User: A site on a Paenibacillus response regulator mixes acidic side chains, nonpolar patches and the backbone of a strand. How can a nanobody (VHH) cover the greasy parts while satisfying polar groups that would otherwise bond to water?

The target sequence is: MEAGIHREFPTMSKKINENINVALVDRDSEWCCRFAKLLETETDIHLINTSATKEEAVRASLQLDVDVVVVNATLQPSGCDGLDATKDILAKKDVPVITVASSADPEVIVEAITVGAVNFISKADM

The starting nanobody is: EVQLVESGGGLVQAGGSLRLSCAASGRDDSIEYVGWFRQAPGKERTFVARISWSSGSTYYADSVKGRFTISRDNAKNTVYLQMNSLKPEDTAIYYCAAGSLPGAFEDWDYWGQGTQVTVSS

Computed backbone of the complex, before any changes:
Amino acid sequence: MEAGIHREFPTMSKKINENINVALVDRDSEWCCRFAKLLETETDIHLINTSATKEEAVRASLQLDVDVVVVNATLQPSGCDGLDATKDILAKKDVPVITVASSADPEVIVEAITVGAVNFISKADM
Amino acid sequence: EVQLVESGGGLVQAGGSLRLSCAASGRDDSIEYVGWFRQAPGKERTFVARISWSSGSTYYADSVKGRFTISRDNAKNTVYLQMNSLKPEDTAIYYCAAGSLPGAFEDWDYWGQGTQVTVSS
């Protein structure tokens, strides 16, 4: 997992101080806590914000010093609202976006890349 | 359940320094972050700084970077905010907060009562 975290962030802009600030967009608070704890095992990758909606995610991405955004493809039970969040964030800020989802559904992977995500992570692999 | 008690606020001249303390008591194993927010008169409560309880990693709002330092003493269950080079714009009620995830002030689980910091010009 730790090696995978660094591998999943390969194109991130290098900062002089070596810290990488992550914003997470996901409704699943238990998974968010596990993700936060995983990142805290690294000395150079930090979760700085969590959001549960598209609107919150866009606002946080613009207001905070975010180096990478991790977005769940499905922020609503019945939709792929996270892919819309990816489009909205990228329309306003040049920041890498990584899509996360419960499974590696090929249709979701293709759509994530189509809207501009730089990578995809299955929650099952974490 | 966690109780947070702030101390160290007061009146200081611009350019001066203050150190705020946040003593935590009680227990909640889900808590990972402790941080500071501030609220100026007539404004929303805004983020200042936070520290991870387990790792010590820190994050600061742009307006305080280089001037404020957050730190922890796990043996005393206390988080500190060292505020240097204070400006009148730093005048606010400072609140300590604790939570399992970082986010807007609505997302933090526990709050102290606040301590007033007033910076005179």

Expert: It needs to match both shape and chemistry, which mutations can probe. All structures and binding effects here are computed predictions, not experimental findings. Each trial is compared with the incumbent, the best design so far. Numbering runs sequentially along each chain, without an antibody scheme.

User: In CDR3, binder P102 rests against target L47, I48 and N49, and its backbone hydrogen-bonds to T50. What does P102L do?

Expert: It scores far below the incumbent, which is the starting design. No reliable pose emerges. Proline's ring restricts the backbone, so it may hold the loop in shape to pair with the target strand.

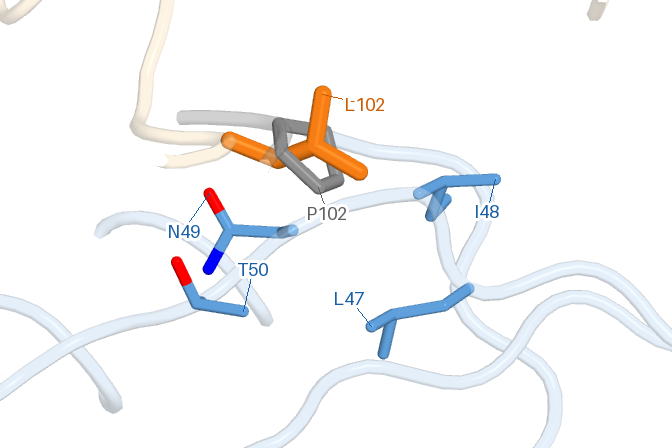
Binder mutation P102L, with the old side chain gray, the new one orange, and target L47, I48, N49 and T50 blue. Only one of the repeated predictions is pictured each time, with dashes for its possible hydrogen bonds; some don't hold up in repeat predictions, and the text doesn't count them.

User: What about P102V, a smaller branched side chain against that same strand?

Expert: This also scores far below the incumbent, and the binder cannot be placed with confidence. Being compact and nonpolar is apparently not enough to stand in for proline.

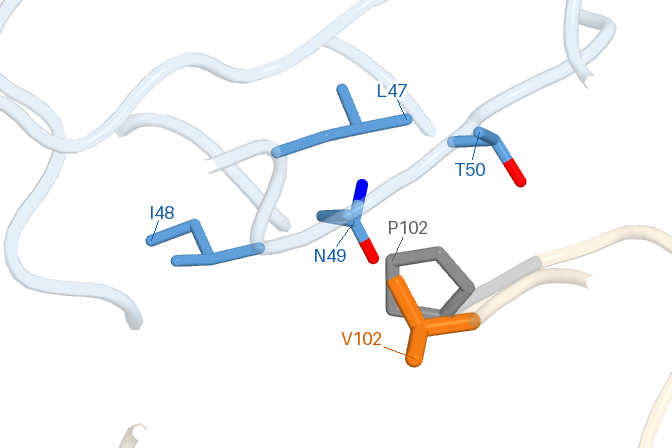
P102V beside target L47, I48, N49 and T50.

User: Binder Y33 in CDR1 lies against target E40 and hydrogen-bonds to it. How does Y33E fare?

Expert: It scores below the incumbent, with an uncertain pose. The likely trouble is that a hydrogen-bond donor gives way to a negative charge beside the target's carboxylate.

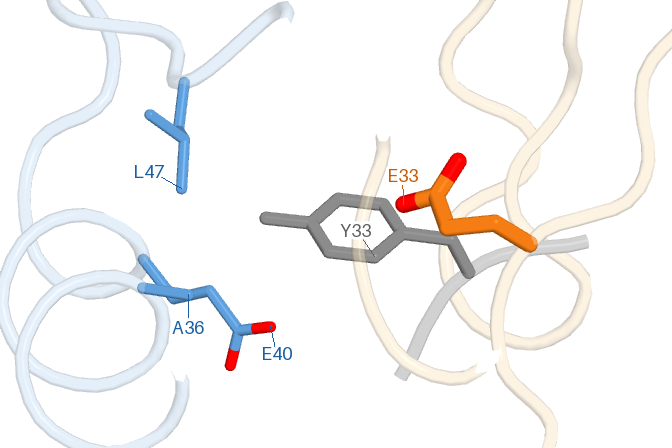
Y33E with target A36, E40 and L47.

User: Y59K/P102F changes the strand-binding proline along with binder Y59 in CDR2, which touches target I48 and hydrogen-bonds to the D65 backbone. What happens?

Expert: The pair scores far below the incumbent and yields no dependable structure. Losing proline could be enough, so this says little about the lysine.

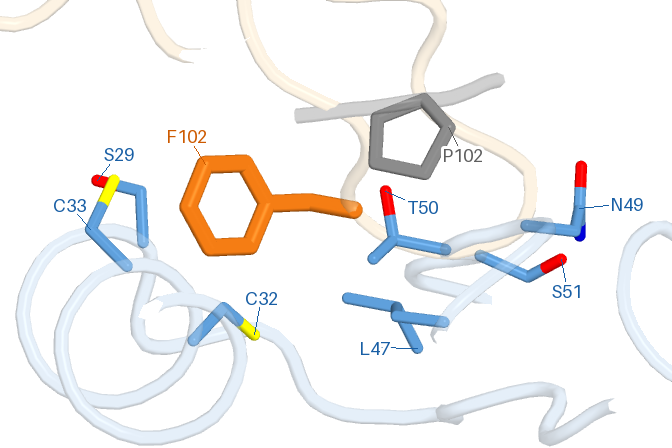
P102F, laid onto the earlier design's pose, near target C32, C33, L47 and T50.

User: Binder S52 in CDR2 only grazes target E40. What comes of S52E?

Expert: The variant scores below the incumbent. Its placement is unresolved, but a longer, acidic side chain could crowd and repel target E40.

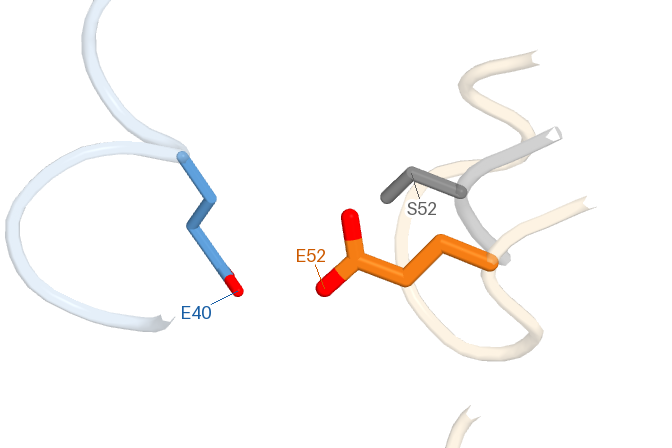
S52E next to target E40.

User: And Y33S/P102L, at the binder positions that contact target E40 and the strand around T50?

Expert: That scores far below the incumbent, again without a trustworthy pose. P102L alone already causes a large drop, so the serine's effect cannot be read separately.

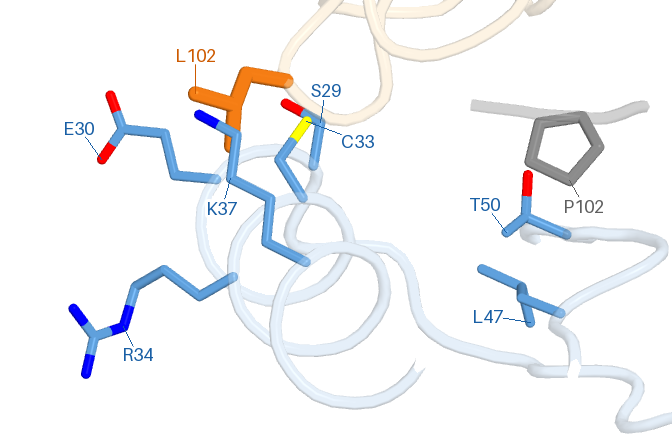
P102L, overlaid on the earlier design's pose, with target residues including C33, L47 and T50.

User: Binder E32 in CDR1 sits close to target E40, which carries the same charge. What does E32S give?

Expert: It scores far above the starting design and becomes the incumbent. S32 makes no steady target contact, so the gain probably comes from relieving repulsion.

The modelled interface also shifts. Binder A104 gains a backbone hydrogen bond to target N49 and contact with L64, while binder F105 meets target R59. Binder S57 loses its contacts with target E40 and H46, and binder P102 no longer touches target N49.

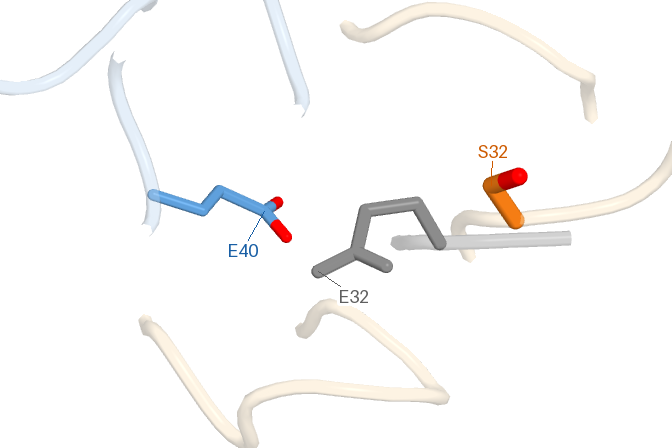
E32S near target E40.

User: With E32S in place, what about V34T/S100R? Binder V34 has no steady target contact, and S100 in CDR3 just brushes target C33.

Expert: This scores above the incumbent, and both mutations are carried forward. Binder R100 forms a salt bridge with target E30 and lies against C33, while binder T34 stays out of steady contact. Binder S54 and the S55 backbone gain hydrogen bonds to target E40, and binder S57 returns to target H46. The new charge pair is a plausible cause, though neither mutation is tried alone.

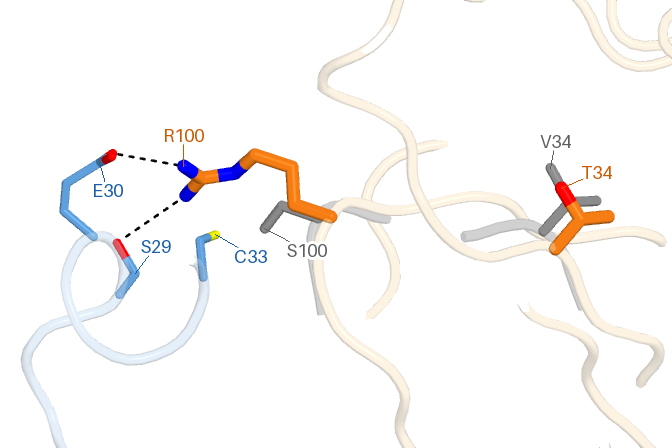
V34T/S100R with target S29, E30 and C33.

User: Binder L101 nestles against target C32, C33 and T50, beside the proline that pairs with the strand. How does L101G/P102T do?

Expert: It scores far below the incumbent, now E32S/V34T/S100R, and no clear pose is found. Removing both leucine's bulk and proline's constraint probably leaves a looser loop with less surface to bury.

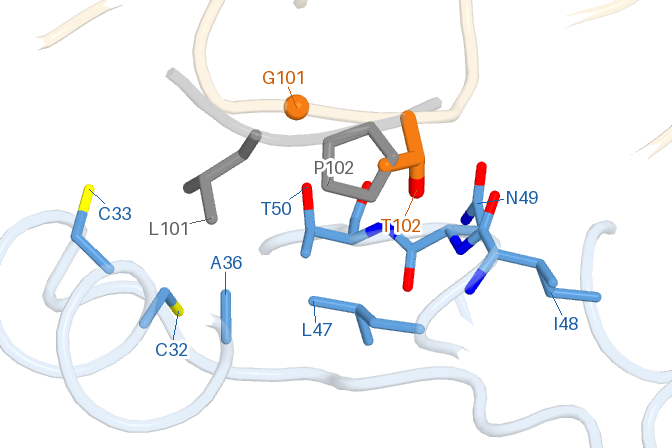
L101G/P102T, superimposed on the earlier design's pose, near target C32, C33, L47 and T50.

User: What if Y59L replaces the binder tyrosine that touches target I48 and bonds to the D65 backbone?

Expert: The design scores below the incumbent. Leucine contacts target H46 and I48 but has no hydroxyl for D65, which may explain the drop. Binder S54 and the S55 backbone also lose their bonds to target E40, binder S57 leaves target H46, and binder D107 comes near the like-charged target E56.

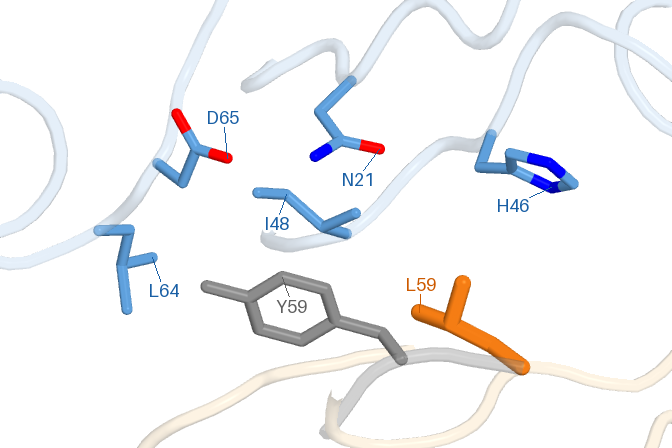
Y59L among target H46, I48, L64 and D65.

User: How about L101Q, where the binder's leucine covers target C32, C33 and T50?

Expert: It scores far below the incumbent. Glutamine touches and hydrogen-bonds to target T50 but gives up both cysteines, and other losses include the bond from binder Y59 to target D65. A new polar bond seems poor compensation for uncovering a nonpolar patch.

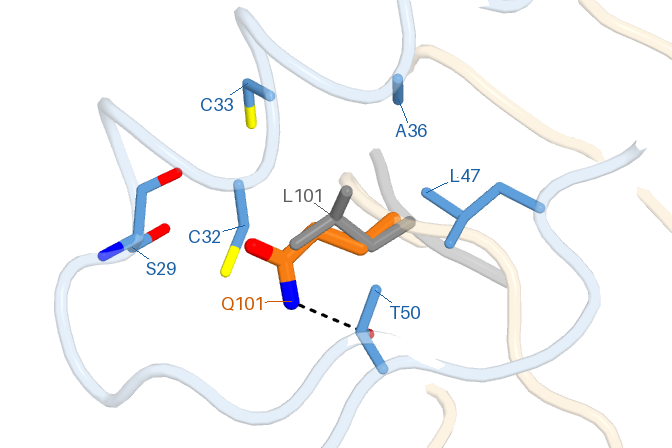
L101Q with target residues including C32, C33 and T50.

User: Binder Y33 still donates a hydrogen bond to target E40 in the incumbent. What is the result of Y33L?

Expert: The result scores far below the incumbent. L33 has no lasting target contact, and binder S55 loses its bonds to target E40 as well. Since uncharged leucine and acidic glutamate both fall short, tyrosine's reach and hydroxyl probably matter in themselves.

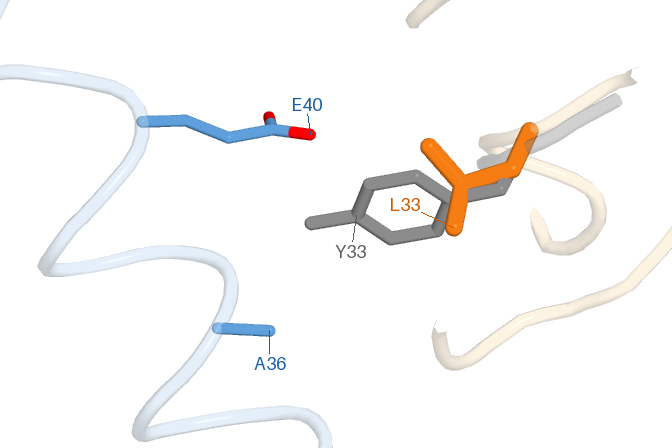
Y33L beside target A36 and E40.

User: Y59N/F105S alters the binder tyrosine at target I48 and D65, plus the CDR3 phenylalanine lying on target N49, R59 and A60. Where does it land?

Expert: Together they score far below the incumbent. Binder N59 keeps only target I48, and binder S105 has no steady partner. Binder F47 picks up target L64, but binder Y33, S52 and the S55 backbone lose hydrogen bonds to target E40. Lost aromatic surface is a likely cause, with each mutation's share unknown.

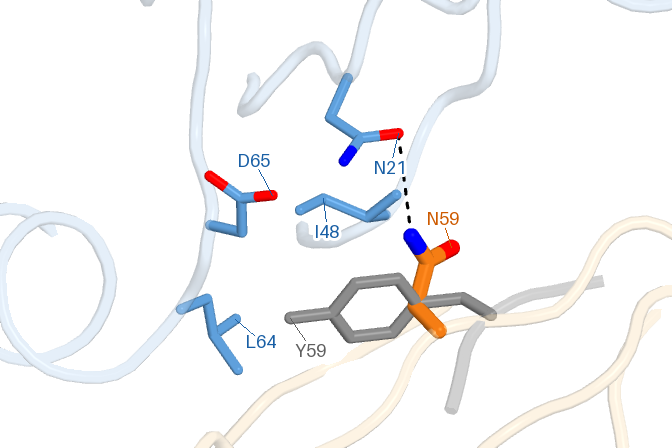
Y59N with target N21, I48, L64 and D65.

User: Binder R100 pairs with target E30 and touches C33, while binder L101 contacts target C32, C33 and T50. What does R100K/L101I do?

Expert: It scores far below the incumbent. Lysine still touches target C33 but makes no salt bridge, and isoleucine keeps all of leucine's partners. Arginine's reach or leucine's shape may matter, although the contacts do not clearly account for so large a drop.

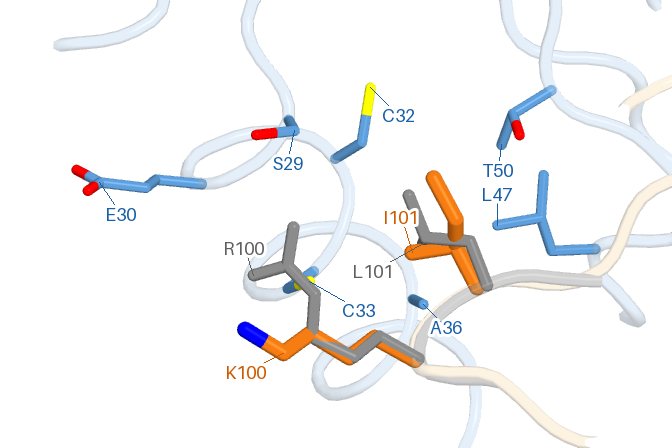
R100K/L101I near target E30, C32, C33 and T50.

User: Binder S57 in CDR2 leans on target H46. What about S57H?

Expert: It scores about level with the incumbent, which keeps its serine. Histidine also contacts target H46, suggesting room for a larger side chain but little to gain from this one.

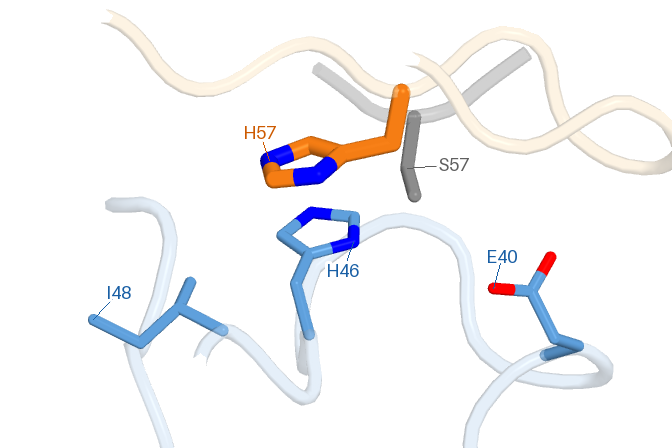
S57H alongside target E40, H46 and I48.

User: Binder P102 now touches target L47 and I48 and retains its backbone bonding to T50. How does P102N compare?

Expert: Asparagine scores far below the incumbent, with no credible pose. Polar and nonpolar replacements alike fall short, which supports the idea that proline's geometry is what counts.

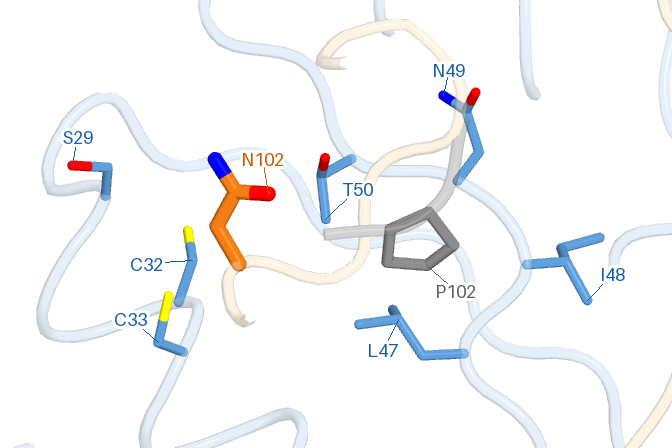
P102N, placed on the earlier design's pose, near target L47, I48, N49 and T50.

User: What of S57D/A104S? Binder S57 touches target H46, and binder A104 in CDR3 touches target L64 while its backbone bonds to N49.

Expert: This trial scores below the incumbent. Those contacts persist, and hydrogen bonds are added from binder D57 to target H46 and from binder S104 to the target I48 backbone. However, binder S55 loses its backbone bond to target E40, and binder D107 approaches target E56. The new bonds may not repay the cost of stripping water from polar groups or adding an acid near target E40.

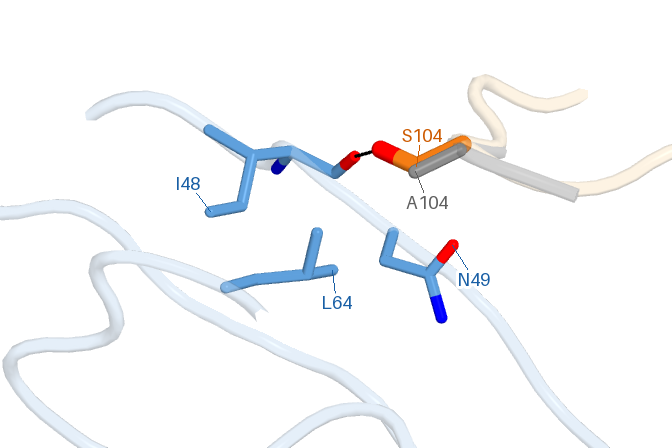
A104S with target I48, N49 and L64.

User: And Y33N/S57T, changing the binder tyrosine bonded to target E40 and the serine against target H46?

Expert: The combination scores far below the incumbent. Binder T57 keeps target H46, but binder N33 has no steady contact and binder S55 lets go of target E40. Asparagine may be too short to replace tyrosine, consistent with Y33L, though threonine could contribute too.

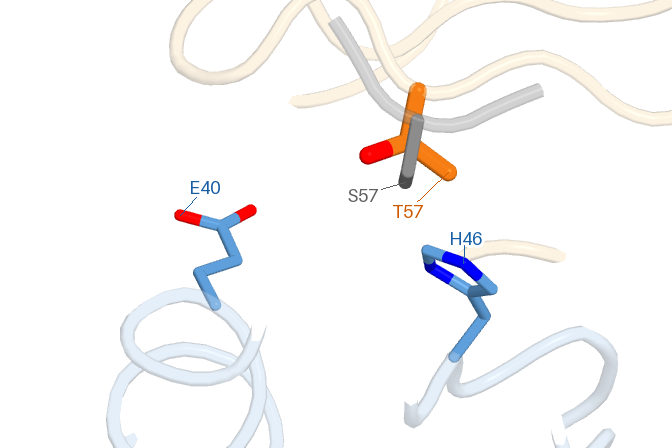
S57T beside target E40 and H46.

User: Which design is best overall?

Expert: The incumbent carrying E32S/V34T/S100R, which scores far above the start and has a confidently predicted interface.

Its sequence is: EVQLVESGGGLVQAGGSLRLSCAASGRDDSISYTGWFRQAPGKERTFVARISWSSGSTYYADSVKGRFTISRDNAKNTVYLQMNSLKPEDTAIYYCAAGRLPGAFEDWDYWGQGTQVTVSS

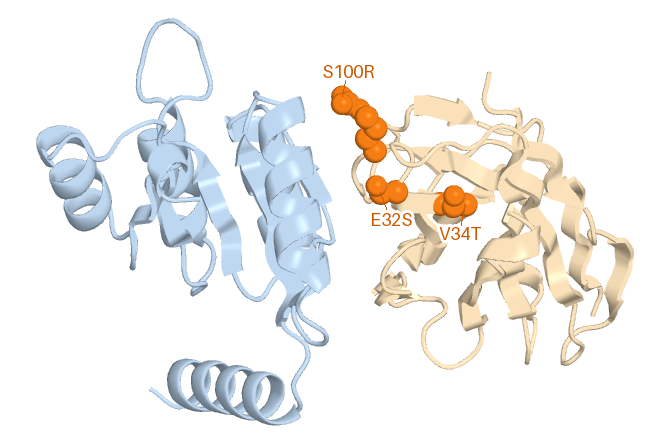
The whole final complex, with the target pale blue, the binder pale orange, and the side chains changed by E32S/V34T/S100R as orange spheres.

User: What does this target want from a binder?

Expert: The predictions favor neutral hydrogen-bond donors around target E40, supplied by binder Y33, S52, S54 and S55, with a small uncharged residue at binder position 32. They also favor binder R100 reaching target E30, although its gain is seen only together with T34.

Along the target strand, they favor binder P102 with its backbone bonded to target T50, while binder R50, which is never varied, bonds to the target L47 backbone. Nonpolar coverage comes from binder L101 on target C32 and C33, binder A104 on target L64, and binder F105 on target N49, R59 and A60. Binder Y59 does two jobs, covering target I48 and bonding to the D65 backbone. Binder position 57 accepts serine or histidine.

For predicted affinity, avoid acids near target E40, replacing the binder's P102, and trading its interface aromatics or L101 for smaller or more polar side chains. An added hydrogen bond does not by itself mean stronger predicted binding.